The target was a bacterial DUF2442 domain-containing protein, and the sequence used may cover only one domain of it. Its binding site lay mostly on strands and adjoining loops, where a small nonpolar patch was bordered by basic and acidic side chains.

Target sequence: MPISAIARDPTAVEVTVTDDRLVVVLADGREIAAPLVWFPRLIEASAEARGNWRLIGRGQGIHWPDIDEDVSVASLLKAS

Starting design, a minibinder of 73 residues: NLYEHYSYEVINAVGFLLDVLNEPDPKVRRRFMRMEVEKYFDDPEFDEFVKAVGDPELLKSVAELKAEIAAER

Modelled complex:
């Protein structure tokens, strides 16, 4: 399998909200993190709401229904 | 083949838009579509690939969102 095909599918497979970061594990093996201060709705959310996320598309987007928050994986990659 | 003439970034962006068209929640669908279209607003390669893919719903949605974004600027 060519490396270029793997590296060009940056979709989320796992999402974790820590005390200070949003951590996203990608299907191509990368892990990216962003400061939680960028996401005020996630800061204010309960642990249950933070854990209640779902993938949009095939994991290019992340949606938290309880707090109506949306994050694009491509946007996280550009900011990093 | 069609994909040999476009960057992987543009291919992935349009691929995501096609996936988002199937999102059942219209508010979520629109938010993600708009974020992607805005990111590539002035990108002629993106525009060319959208046309080359030729999906009627994609074409309509991109055109409507571009018109909305342009009106706000």
């Amino acid at each position: 399998m060519p490396i270029s095909a793997i590296a060009r599918d940056p979709t989320a497979v796992e999402v974790t909200v820590t005390d200070d970061r949003l951590v996203v594990v990608l299907a191509d093996g990368r892990e990216i993190a962003a400061p939680l201060v960028w996401f005020p709705r996630l800061i204010e959310a309960s642990a249950e709401a933070r854990g209640n996320w779902r993938l949009i598309g095939r994991g290019q987007g992340i949606h938290w229904p309880d707090i109506d928050e949306d994050v694009s994986v491509a946007s996280l990659l550009k900011a990093s | 083949n069609l994909y040999e003439h476009y960057s992987y970034e543009v291919i992935n962006a349009v691929g995501f838009l096609l996936d988002v068209l199937n999102e059942p929640d219209p508010k979520v669908r629109r938010r993600f579509m708009r974020m992607e279209v805005e990111k590539y607003f002035d990108d002629p390669e993106f525009d060319e690939f959208v046309k080359a893919v030729g999906d009627p719903e994609l074409l309509k949605s991109v055109a409507e969102l571009k018109a909305e974004i342009a009106a706000e600027r």

All structures and effects on binding were computed, and none was measured. In the starting model, binder helix 1 set Y8 against target R8 and F16 against target I56 and Q60, while D19 formed a salt bridge with target R58. E23, in the following loop, paired with target R54. From helix 2, K27 paired with target D68, and R31 with D68 and D70. The same helix rested V28 on target I56 and H63, and F32 on I56, G61, D70 and V71. Each round mutated the baseline, the best binder design up to that point, and was compared with it.

In round 1, D25E was predicted to leave binding essentially unchanged. This loop aspartate had only grazed target R54, whereas the longer glutamate formed a salt bridge with it. The new pairing may have added little because binder E23 already engaged that arginine. The mutation was not kept.

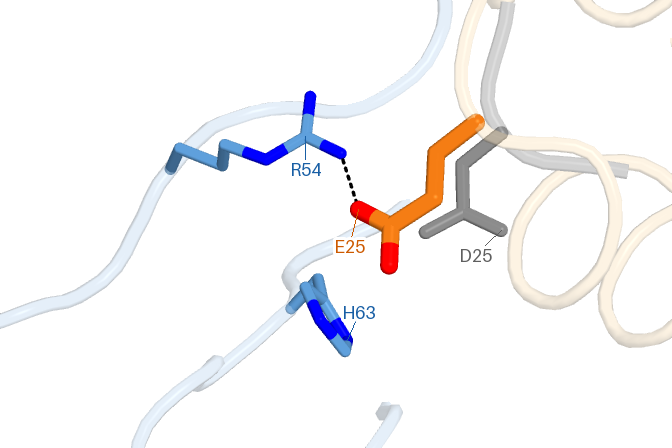
D25E with target R54 and H63, showing the old side chain in gray, the new one in orange and target residues in blue. Each close-up shows one of several predicted models, with close polar atoms joined by dashes; the description keeps to bonds found in a majority of the models.

Round 2 tested E23Y, which was predicted to impair binding severely. Tyrosine removed the negative charge that had paired with target R54 and put a bulky ring in the loop. Either could have mattered, but the variant could not be placed reliably on the target, and it was discarded.

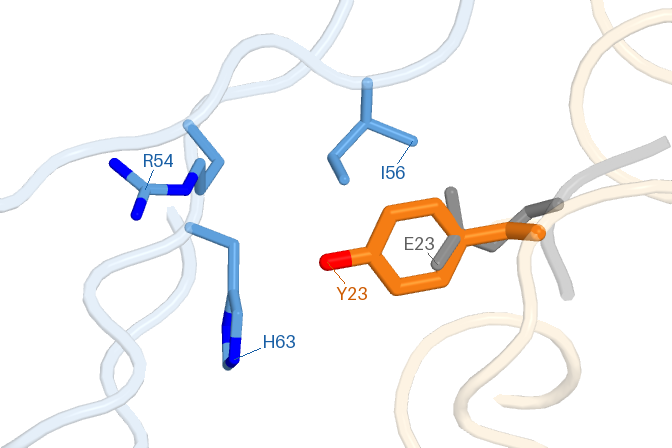
E23Y with target R54, I56 and H63.

F16N and D19W, combined in round 3, greatly impaired predicted binding. Helix 1 gave up both the ring that lay on target I56 and Q60 and the carboxylate that met target R58. No dependable model of the complex emerged, and the effects of the mutations could not be separated.

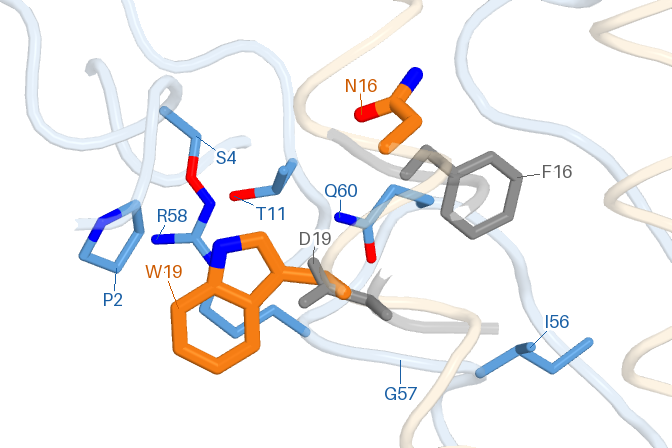
F16N and D19W amid target residues including I56, G57, R58 and Q60.

Round 4 introduced G15N and E48S, and the pair was predicted to improve binding. On helix 1, G15 had made no lasting contact, while N15 brushed target R58 and Q60. Position 48, on helix 3, stayed out of the interface. Elsewhere, binder E9 gained a salt bridge with target K78, N12 a backbone hydrogen bond with target Q60, and F16 contact with target G61. Helix 1 may therefore have settled more favorably, although neither mutation could be credited alone. Both entered the baseline.

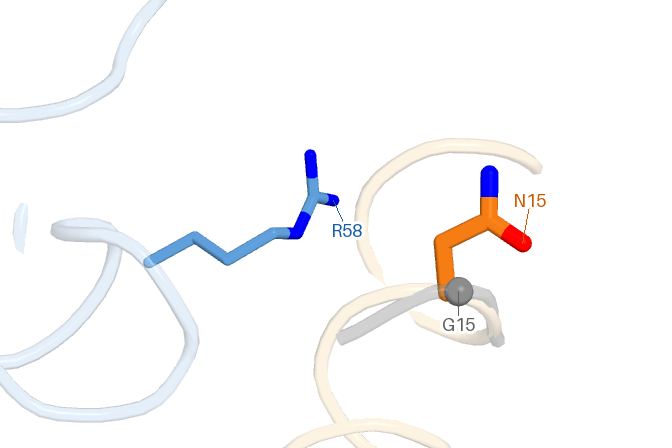
G15N beside target R58.

In round 5, V20L improved predicted binding and was carried forward. Valine and leucine alike made only marginal contact with target I56 from helix 1. Binder E9 lost its salt bridge with target K78, F16 its contact with target G61, and K39 a hydrogen bond to target S72, so the contacts did not explain the gain.

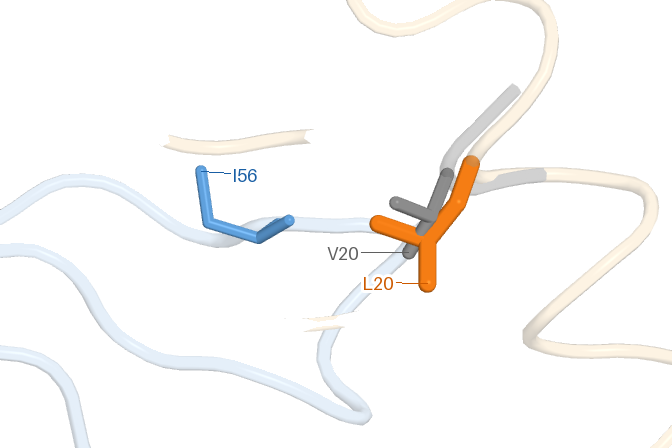
V20L beside target I56.

Round 6 combined N15Q, E23K, K27R and F32W, which together were predicted to impair binding sharply. The binder's position became uncertain, leaving only the old contacts to interpret. N15Q lengthened a side chain that skimmed target Q60, and K27R preserved the charge facing target D68. The likelier liabilities were E23K, which reversed the charge opposite target R54, and F32W, which enlarged a ring already fitted against target I56, G61, D70 and V71.

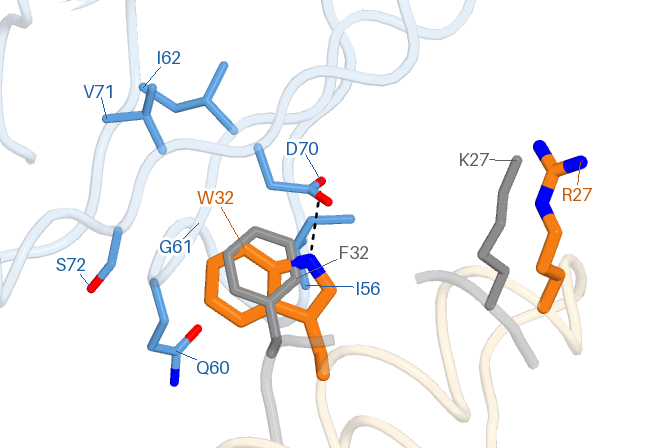
F32W and K27R with target residues including I56, G61, D70 and V71.

N12P, in round 7, made no appreciable difference to predicted binding and was not adopted. Proline gave up the backbone hydrogen bond with target Q60, and binder F16 drew away from target G57. Binder D19 gained a hydrogen bond to Q60, which may have compensated.

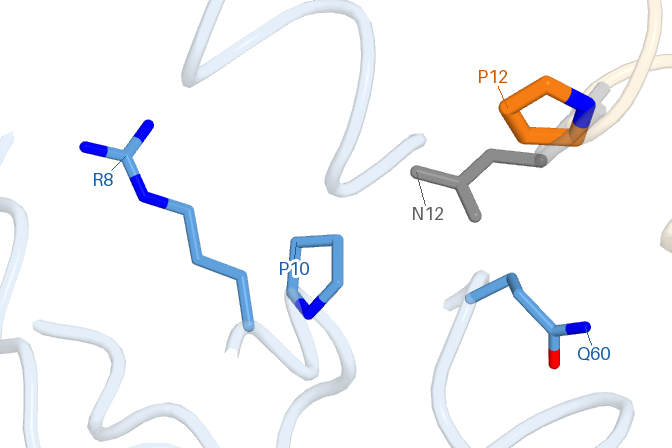
N12P with target R8, P10 and Q60.

In round 8, F32V was predicted to impair binding. Valine still touched target I56 and D70 but no longer reached G61 or V71, and binder F16 shifted from target I56 to G61. This single mutation suggested that the broad phenyl ring was useful for covering the strand surface, particularly where the target glycine left room.

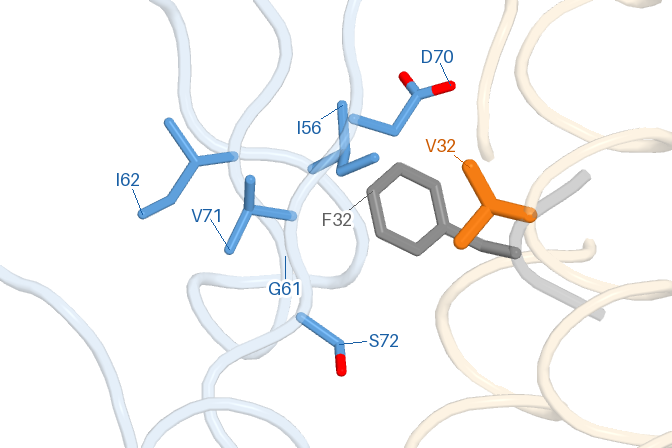
F32V with target I56, G61, I62, D70, V71 and S72.

Round 9 applied E4D, Y8E, D19A and L20V, and predicted binding was heavily impaired. Position 4 had no stable contact in either form, while Y8E removed light contacts with target A5 and R8. A19 stayed against target G57 but could not pair with R58. V20 remained at the fringe of target I56 and also grazed G57, while binder F16 lost I56. Undoing the favorable mutation of round 5 plausibly contributed, but no single cause was isolated.

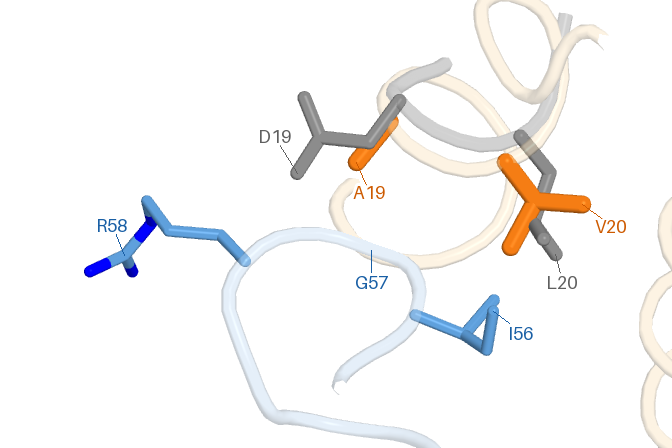
D19A and L20V with target I56, G57 and R58.

The round 10 mutation, K60R, was predicted to be neutral. Neither side chain engaged the target from this position on binder helix 4, and the baseline kept its lysine.

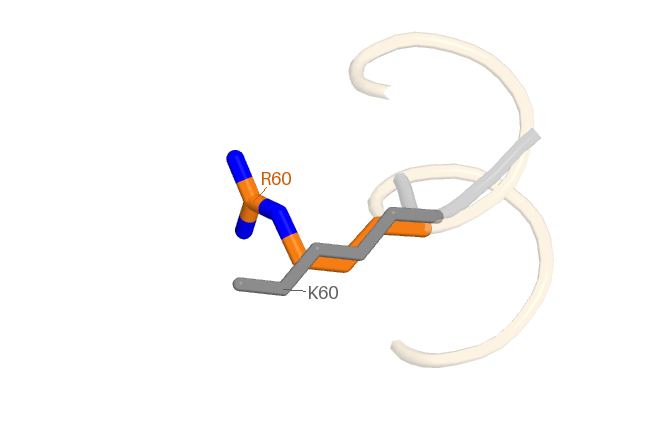
K60R on the binder, with no target residue near enough to be drawn.

In round 11, E23R and F32M were predicted to impair binding strongly. Arginine put a positive charge where glutamate had paired with target R54, and flexible methionine replaced the flat ring over target I56 and G61. Repulsion and poorer packing were reasonable explanations, though there was no trustworthy bound model to check them against.

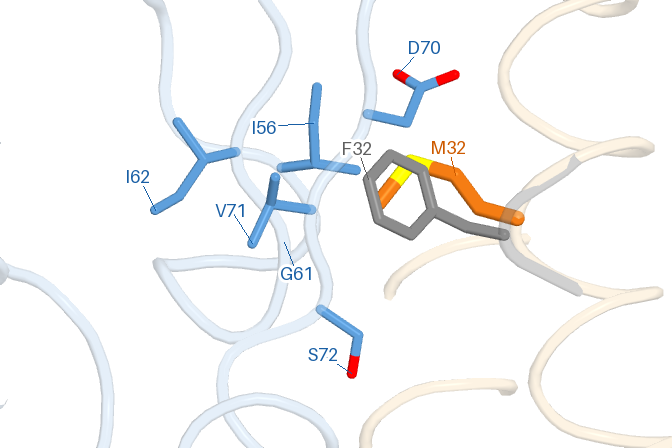
F32M, overlaid on the earlier design's pose, with target residues including I56, G61, D70 and V71.

Round 12 tested E23T alone, with a large predicted impairment of binding. The salt bridge with target R54 disappeared, and threonine only skimmed target I56. Binder N12 lost its hydrogen bond with target Q60 and F16 its contact with target G57, although D19 gained a hydrogen bond to Q60. Since small threonine and large tyrosine both fared badly, the missing negative charge was a likelier cause than bulk.

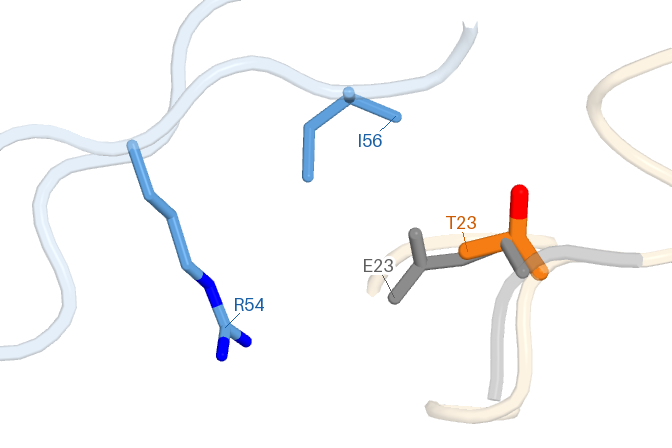
E23T with target R54 and I56.

F16L and M35Y followed in round 13 and were predicted to impair binding greatly. F16 had spanned target I56, G57 and Q60, but leucine retained only Q60, and the hydrogen bond from binder N12 was lost. On helix 2, Y35 exchanged methionine's faint contact with target D70 for a hydrogen bond to S75. That bond may have been too little to offset the reduced packing at position 16, though the tyrosine could have carried its own cost.

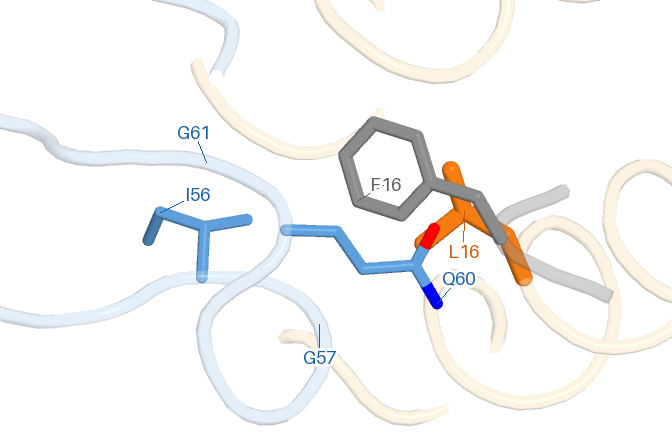
F16L with target I56, G57, Q60 and G61.

Round 14 brought together L20I, V28L, R31A and K39R, a set that impaired predicted binding. I20 lost the slight contact with target I56, and L28 kept target H63 but not I56. A31 could not form the salt bridges with target D68 and D70. In contrast, R39 kept lysine's hydrogen bond to target S75, added one to S72 and lay against A74, S75 and K78. Binder N12 traded target Q60 for P10, D19 bonded to Q60, and F16 left target G57. The losses around I56 and the acidic residues apparently outweighed the gains.

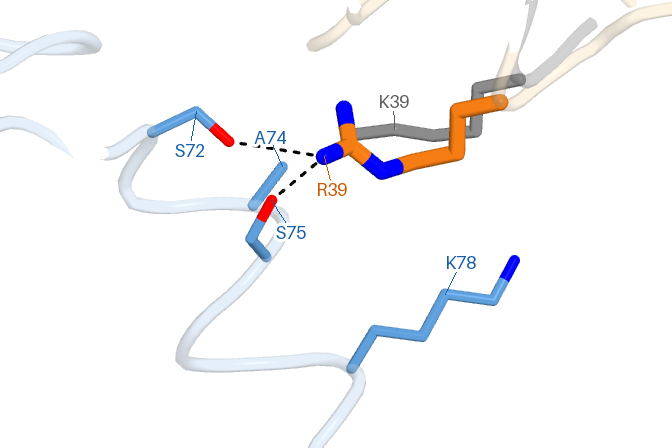
K39R with target S72, A74, S75 and K78.

In round 15, F16H, V28W, R31N and F32R were predicted to impair binding drastically. The set replaced both interface phenylalanines with more polar residues, enlarged the valine on target I56 and H63, and removed the charge facing target D68 and D70. No reliable bound arrangement was found, consistent with packing and charge pairing being disrupted at once.

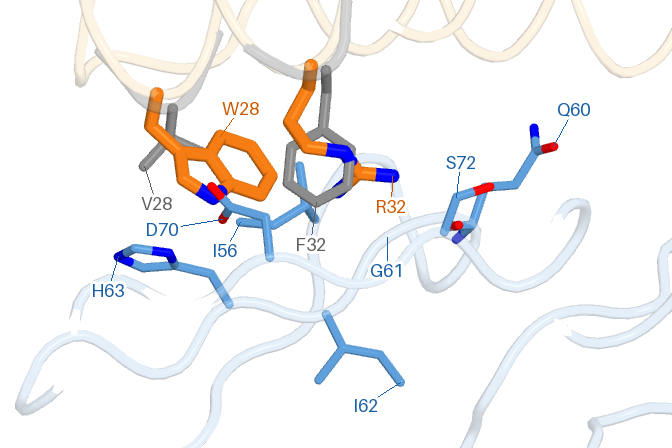
F32R and V28W, overlaid on the earlier design's pose, with target residues including I56, G61, H63 and D70.

Round 16 combined D19A, E36V, K39E and L59I, which were predicted to improve binding and became the new baseline. On helix 2, E39 replaced lysine's hydrogen bond to target S75 with packing and a salt bridge at K78. V36 lost a glancing contact with target S72, and position 59 on helix 4 remained uninvolved. A19 kept target G57 but gave up the pairing with R58. Binder F32 extended to target S72, while F16 lost target I56. Placing an acid beside K78 was a plausible source of the gain, but it was not tested alone. The result also suggested that D19A by itself did not account for the decline in round 9.

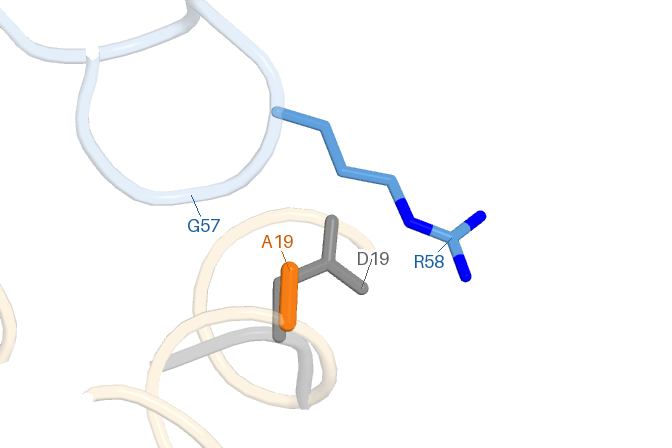
D19A with target G57 and R58.

The best design overall came from round 16 and carried G15N, D19A, V20L, E36V, K39E, E48S and L59I. It was predicted to bind far better than the starting design, and its interface was modelled with confidence.

Final sequence: NLYEHYSYEVINAVNFLLALLNEPDPKVRRRFMRMVVEEYFDDPEFDSFVKAVGDPELIKSVAELKAEIAAER

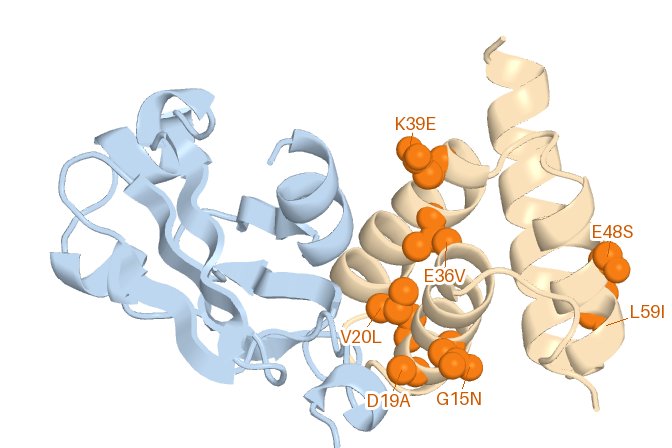
The final complex, with the target in pale blue, the binder in pale orange and side chains that differ from the start as orange spheres.

The predictions favored a binder that covered the target surface around I56, G57, Q60 and G61 with nonpolar side chains and matched the charges at its rim. Single mutations gave the clearest support to glutamate at binder position 23, opposite target R54, to phenylalanine at 32, and to leucine over valine at 20. Combined mutations pointed less directly to phenylalanine at 16, a compact valine at 28, arginine at 31 facing target D68 and D70, and an acid at 39 facing target K78. Binder Y8 and K27 also remained in the interface, whereas the salt bridge from position 19 was dispensable in the best design. The predictions argued against neutralizing or reversing the charge at 23, shrinking the central aromatic residues or making them polar, and adding peripheral contacts at the expense of central ones.